Mutating an antibody Fv against a bacterial PadR-family protein

Target, a bacterial transcription regulator PadR N-terminal domain-containing protein: MTQRHGFIGEFEQMVLLAVLQLGTAAYGPDISDELEQKANRRVSRGALYSSLDRLKHKGFLRWEIEGATSERGGHPKRRFEVTPAGLKALRAAHQALANLTAGLEEVLG

Starting Fv: VH: EVQLQQSGAELVKPGASVKLSCTASGFDVEVTIIHWVKQRPEKGLEWIGRILPILLIIKYDPKFQDKATITADTSSNTAYLQLSSLTSEDTAVYYCAGRDFSYLAYWGQGTTLTVSS VL: DIQMTQSPASLSASVGETVTITCRASGNIRNLLAWYQQKQGKSPQLLVYNAATLADGVPSRFSGSGSGTQYSLKINSLQPEDFGSYYCQHSLRAPWTFGGGTKLEIK

Predicted complex (target, then binder):
Amino acid sequence: MTQRHGFIGEFEQMVLLAVLQLGTAAYGPDISDELEQKANRRVSRGALYSSLDRLKHKGFLRWEIEGATSERGGHPKRRFEVTPAGLKALRAAHQALANLTAGLEEVLG
Amino acid sequence: EVQLQQSGAELVKPGASVKLSCTASGFDVEVTIIHWVKQRPEKGLEWIGRILPILLIIKYDPKFQDKATITADTSSNTAYLQLSSLTSEDTAVYYCAGRDFSYLAYWGQGTTLTVSS
Amino acid sequence: DIQMTQSPASLSASVGETVTITCRASGNIRNLLAWYQQKQGKSPQLLVYNAATLADGVPSRFSGSGSGTQYSLKINSLQPEDFGSYYCQHSLRAPWTFGGGTKLEIK
Repeated sequence: MTQRHGFIGEFEQMVLLAVLQLGTAAYGPDISDELEQKANRRVSRGALYSSLDRLKHKGFLRWEIEGATSERGGHPKRRFEVTPAGLKALRAAHQALANLTAGLEEVLG
Repeated sequence: EVQLQQSGAELVKPGASVKLSCTASGFDVEVTIIHWVKQRPEKGLEWIGRILPILLIIKYDPKFQDKATITADTSSNTAYLQLSSLTSEDTAVYYCAGRDFSYLAYWGQGTTLTVSS
Repeated sequence: DIQMTQSPASLSASVGETVTITCRASGNIRNLLAWYQQKQGKSPQLLVYNAATLADGVPSRFSGSGSGTQYSLKINSLQPEDFGSYYCQHSLRAPWTFGGGTKLEIK
């Protein structure tokens, strides 16, 4: 099977944008909340983490594992960041959409 | 090798403007966050703001929002800090730093700005 | 805005001693805290990020600790090259404020 590079789907774009909106505080629960609040998108924990793993595999996302603290209930957690490749993929997807919506503002509006 | 090379020292008159530069090598400014930091003698470090050029996301400390303008030119791999309406309070060393989202791993060598009549 | 209160402002110690510098945030910064060293006439250099992770090339005599609003940088067995200024900085959200700094002087 030939490997595909550079592709990101609609939900994957939303996840990357949510991570960017959260900046340095992009943890899984925060990403879930951001998607719900900003995009009206409720996702199961499993679906979210499956997408995060795929984005990492594609090279568009990375994370650091942070140690447990008493404030977080003693469990390590991942803090997510968009990679340079992810930023470029996201910009390309945005540009493609902008090109296809040019001149359609009255219909979409 | 990752480096941030800043422009040379500046001596300017009060009321003027100045544009300081920070050129990256070893990474692409377009897809990184570049920060600017001010250091006056005896005053420590003050964060001015940052830019993520590919998305044109720019954030400032409110106390610098009317003083500083941060831009980037991705074709020359350079970030800029412009300071306007200069006063003696703007006399400082200015650093650019990056490239990570949560800490400043790489620092330029600093540019000394002196505002004097 | 989150303020960072760093202490002490200055500190004198001998080679071989152990010193601790502290930093208090005005609100929970979720371990998004870095420590920087600045030697006289030089740019700051990253020592510690995420409260406790040593940056590449930093000697193991440096260690960071803390959580919530209280953080510390510990330097075991001080060496002559450790004198200079130390700054903490949070990176939870803009503005990324620094602590006031600690000048470490070697006797």

The site spanned a helical surface around target P84, L87, K88 and R91, strands carrying R62, E64, R79 and E81, and a loop bearing T24 and Y27, close to D30. At the start, heavy-chain CDR-H1 and CDR-H2 lay against the helical surface, CDR-H3 met the strands, and the light chain reached both loop and strands. Residues are numbered sequentially along each chain, not by an antibody convention. All complexes were modelled, so both the structures and the binding outcomes are predictions rather than measurements.

Trial 1. With heavy-chain I54H, predicted binding appeared greatly diminished. In the starting design, the first incumbent, this CDR-H2 isoleucine rested against target L87, K88 and R91, where a leucine and the hydrocarbon stems of basic side chains offered a nonpolar surface. The histidine variant could not be placed reliably, so a poor fit of its polar ring is only an inference.

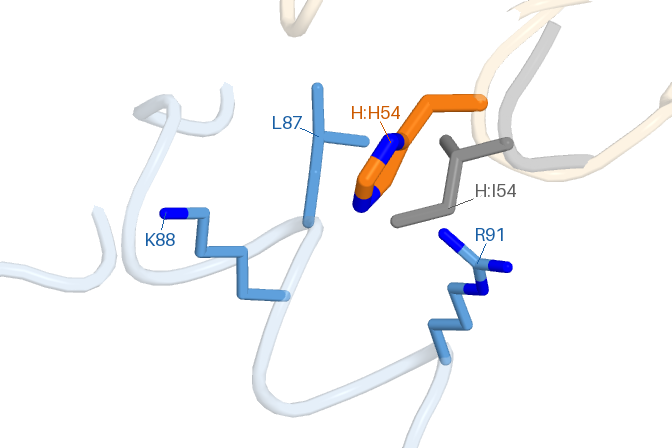
Heavy-chain I54H beside target L87, K88 and R91, with the old side chain gray, the new one orange and target residues blue. Dashes in these pictures mark polar contacts in a single prediction; the text counts only contacts that most of the models share.

Trial 2. Taken alone, the heavy-chain I54S variant was predicted to bind far less tightly than the incumbent. No dependable binding geometry emerged. Serine is small and polar, and probably could not replace the isoleucine's packing against target L87, K88 and R91.

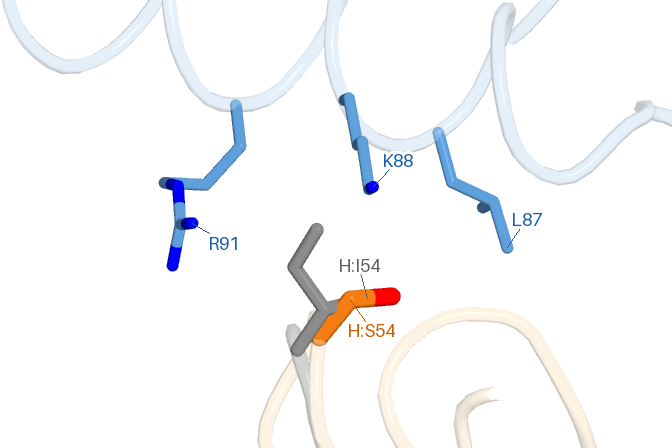
Heavy-chain I54S laid onto the earlier design's pose, with target L87, K88 and R91.

Trial 3. Heavy-chain I54Y seemed to diminish computed affinity sharply. The position of the Fv on the target was again uncertain. Tyrosine has ample nonpolar surface, which suggested that the space beside target L87, K88 and R91 called for isoleucine's compact, branched shape as well as its hydrophobicity.

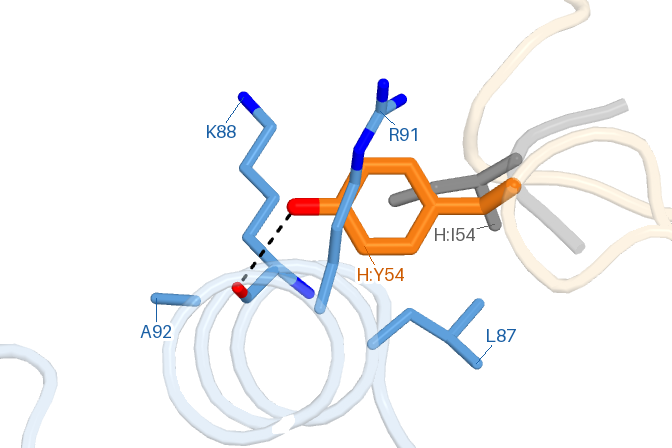
Heavy-chain I54Y with target L87, K88, R91 and A92.

Trial 4. In the presence of light-chain L32F, modelled binding appeared much weaker. The CDR-L1 leucine had sat against target T24 and R79, where loop and strand adjoin. A larger, rigid ring may have been hard to accommodate there, but the variant gave no trustworthy complex in which to check.

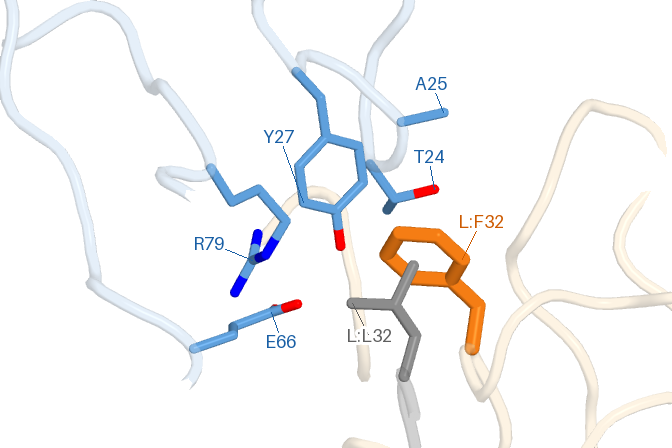
Light-chain L32F with target T24, A25, Y27, E66 and R79.

Trial 5. The heavy-chain V31Q variant was expected to bind far less tightly than the incumbent. The CDR-H1 valine had nestled against target P84 and K88. Glutamine is longer and ends in a polar amide, plausibly a poor substitute in a close nonpolar contact, though its own contacts could not be established.

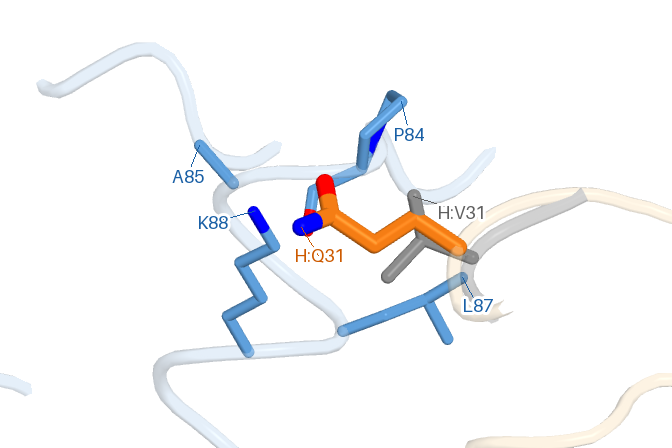
Heavy-chain V31Q laid onto the earlier design's pose, with target P84, A85, L87 and K88.

Trial 6. Light-chain L92R seemed to reduce predicted affinity greatly. This CDR-L3 position made a backbone hydrogen bond to target T24 with either side chain, so the contacts did not explain the loss.

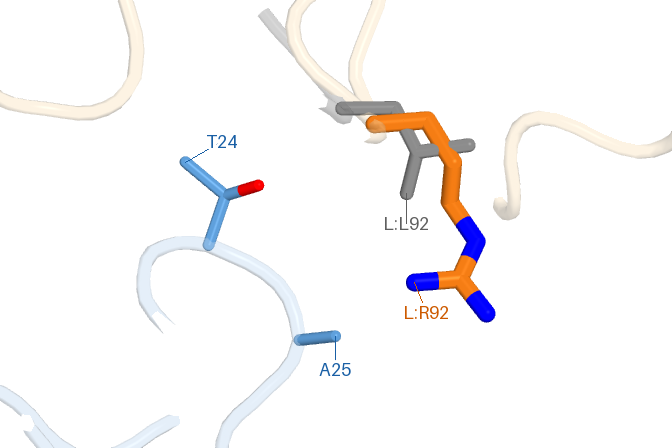
Light-chain L92R with target T24 and A25.

Trial 7. With heavy-chain V31F, computed binding appeared severely diminished. Where valine had fitted against target P84 and K88, phenylalanine yielded no well-defined arrangement. Since both a polar and a nonpolar enlargement had fared badly, limited room seemed the likeliest shared cause.

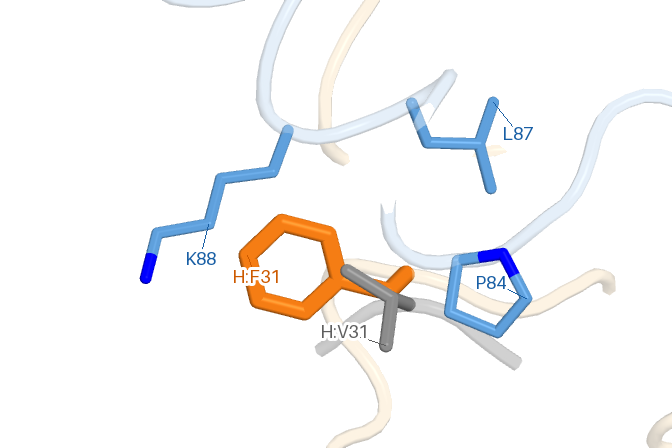
Heavy-chain V31F with target P84, L87 and K88.

Trial 8. Taken alone, the heavy-chain Y103R variant was predicted to bind more tightly than the incumbent. The CDR-H3 tyrosine had only grazed target E64, whereas arginine formed a salt bridge with it. A long, positively charged side chain apparently made better use of this carboxylate on the strand. Y103R was carried forward in the new incumbent.

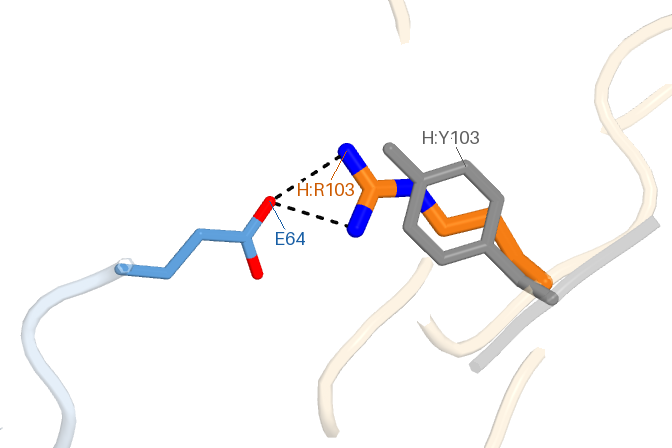
Heavy-chain Y103R with target E64.

Trial 9. Heavy-chain S102K seemed to diminish modelled affinity. In the incumbent, this CDR-H3 serine made only glancing contact with target T24, E64 and R79. Lysine pressed against T24 and R79 and formed salt bridges with target E64 and E81, but brought its charge close to that of R79. Hydrogen bonds from light-chain N50 to target E64 and from the light-chain L92 backbone to target T24 also disappeared. Repulsion and the disturbed light-chain contacts probably outweighed the new bridges.

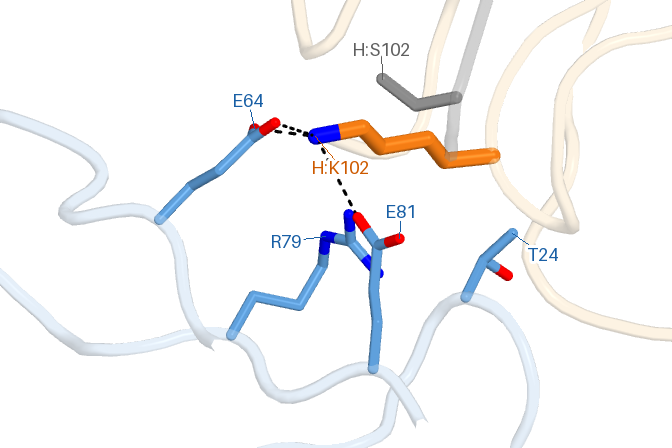
Heavy-chain S102K with target T24, E64, R79 and E81.

Trial 10. With light-chain L92R, now on the Y103R background, predicted binding appeared diminished. The backbone hydrogen bond to target T24 again survived, leaving the cause unclear. Leucine was thus preferred on both backgrounds, even though its evident contact ran through the main chain.

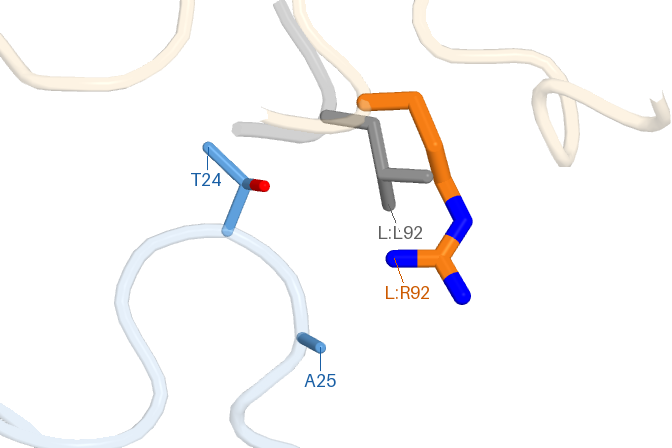
Light-chain L92R beside target T24 and A25.

Trial 11. The heavy-chain I54D variant was computed to bind far less tightly than the incumbent. Aspartate stayed against target R91 and formed a salt bridge with it, but gave up the isoleucine's contacts with target L87 and K88. Across the interface, target T24 lost its packing with light-chain L32 and its hydrogen bond to the light-chain L92 backbone. Together with the histidine, serine and tyrosine results, this suggested that well-fitted aliphatic packing mattered more here than charge pairing.

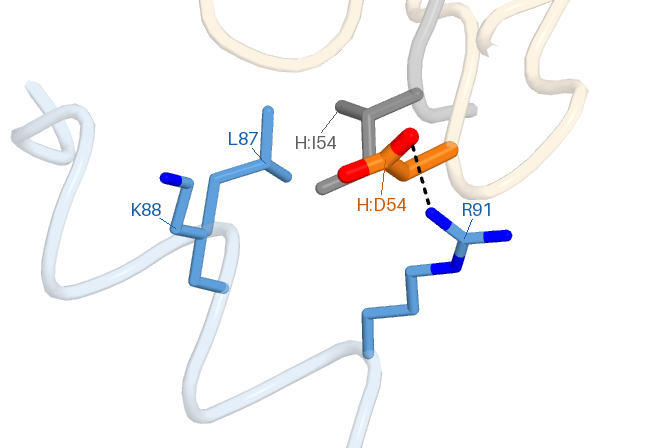
Heavy-chain I54D with target L87, K88 and R91.

Trial 12. Heavy-chain L55F seemed to enhance predicted affinity. The CDR-H2 leucine had merely brushed target L20 and L87, while phenylalanine settled against target L87, L90 and R91. The larger ring probably covered nonpolar helical surface that leucine had left underused. L55F joined Y103R in the incumbent.

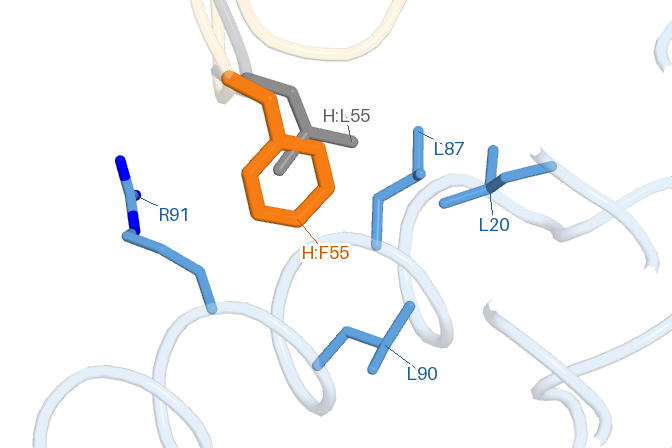
Heavy-chain L55F with target L20, L87, L90 and R91.

Trial 13. In the presence of heavy-chain D28E, modelled binding appeared essentially unaffected. Either acid at this CDR-H1 position formed a salt bridge with target K88, whose flexible side chain presumably absorbed the difference in length. The incumbent kept its aspartate.

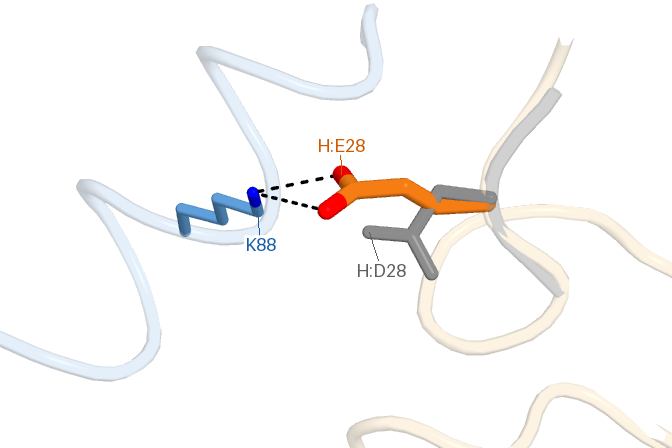
Heavy-chain D28E with target K88.

Trial 14. The heavy-chain F101D variant was expected to bind less tightly than the incumbent. The CDR-H3 phenylalanine had lain across target R62, W63, E64 and E81, with a backbone hydrogen bond to E81; aspartate only skimmed target T24. Heavy-chain S102 gained a hydrogen bond to target R79, but light-chain L32 lost its contact with that residue, and the salt bridges from heavy-chain R99 to target E81 and heavy-chain D100 to target R62 broke. The ring likely seated the loop on the strands, a role ill suited to a short acid near the target's glutamates.

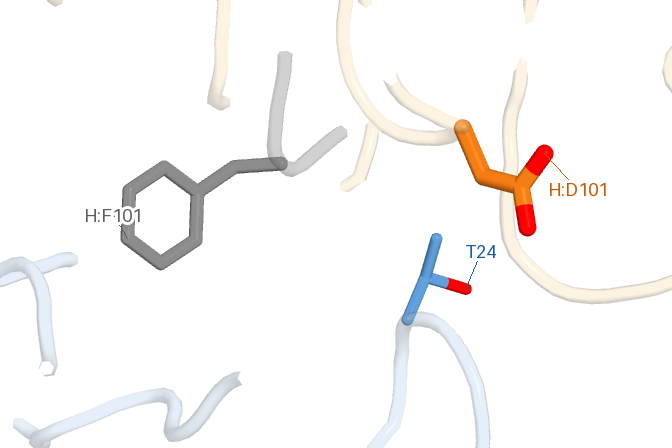
Heavy-chain F101D with target T24, the old binder laid onto the new pose.

Trial 15. Light-chain R30H seemed to leave computed affinity about intact. The CDR-L1 arginine had leaned on target Y27 and formed a salt bridge with target D30. Histidine made only faint contact with target Y27, E66, E71, R72 and R79, while light-chain N28 gained a hydrogen bond to target E71. That bond may have compensated, or the original bridge may have contributed little. The mutation was not retained.

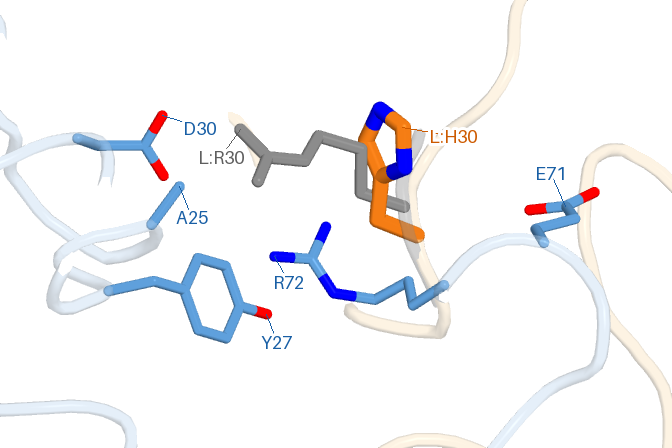
Light-chain R30H with target A25, Y27, D30, E71 and R72.

Trial 16. With heavy-chain I33T, predicted binding appeared about the same. Neither residue at this CDR-H1 position kept a consistent contact with the target, which probably explained the tolerance for a smaller, more polar side chain. The incumbent stood.

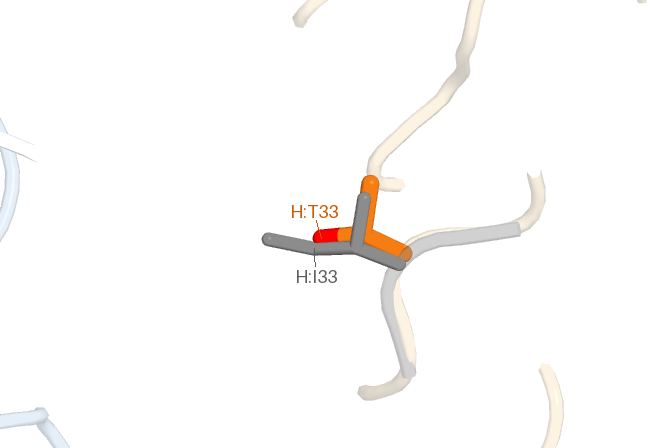
Heavy-chain I33T, with no target residue near enough to be drawn.

Trial 17. The light-chain L32F variant, now built on heavy-chain Y103R and L55F, was predicted to bind less tightly than the incumbent. Leucine here rested against target R79, and phenylalanine extended that contact to target T24, A25 and Y27. Light-chain N28 gained a hydrogen bond to target E71, but light-chain R30 lost its packing against target Y27. The ring may have crowded its neighbours, consistent with trial 4, and leucine was kept.

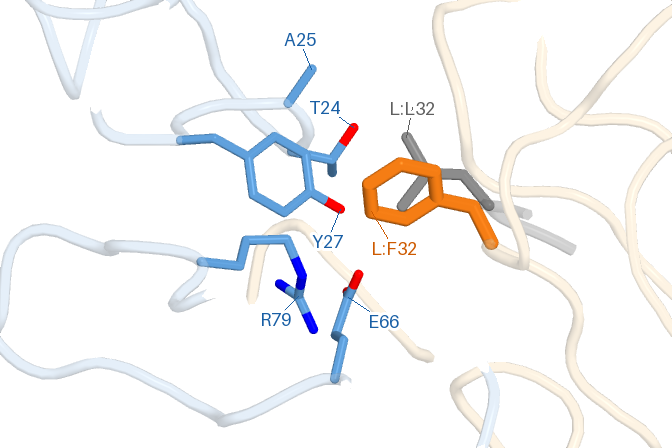
Light-chain L32F beside target T24, A25, Y27, E66 and R79.

The best design overall carried heavy-chain L55F and Y103R. It was predicted to bind far better than the starting Fv, and its interface was modelled with confidence.

Final Fv: VH: EVQLQQSGAELVKPGASVKLSCTASGFDVEVTIIHWVKQRPEKGLEWIGRILPIFLIIKYDPKFQDKATITADTSSNTAYLQLSSLTSEDTAVYYCAGRDFSRLAYWGQGTTLTVSS VL: DIQMTQSPASLSASVGETVTITCRASGNIRNLLAWYQQKQGKSPQLLVYNAATLADGVPSRFSGSGSGTQYSLKINSLQPEDFGSYYCQHSLRAPWTFGGGTKLEIK

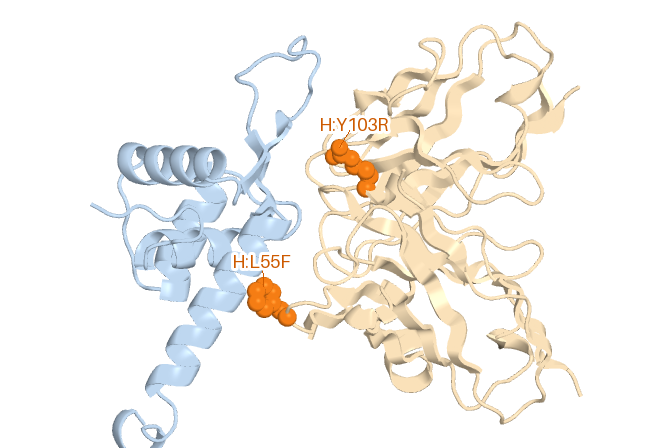
The whole final complex, with the target pale blue, the binder pale orange and the side chains that differ from the start as orange spheres.

On the target's helical surface, from P84 to R91, the predictions favored closely fitted nonpolar side chains: a small valine at heavy-chain 31, a branched isoleucine at 54 and an aromatic ring at 55, with heavy-chain L52 also meeting target L87. Acids bordered this patch, heavy-chain E30 pairing with target R91 and either aspartate or glutamate at heavy-chain 28 with target K88.

On the strands, they favored an aromatic heavy-chain F101, a small S102 and an arginine at 103 to meet target E64, alongside bridges from heavy-chain R99 and D100 to target E81 and R62. Light-chain N50 hydrogen-bonded to target E64 and R79, while light-chain W96 and the backbones of S91 and L92 held target T24. Leucine was preferred at light-chain 32 and 92, whereas light-chain 30 and heavy-chain 33 each tolerated the substitution tried.

The predictions argued against extra bulk at heavy-chain 31 or light-chain 32, polar or aromatic replacements at heavy-chain 54, an acid at heavy-chain 101, lysine at heavy-chain 102 and arginine at light-chain 92. They favored new salt bridges and larger rings where these firmed up a marginal contact and left the surrounding ones in place.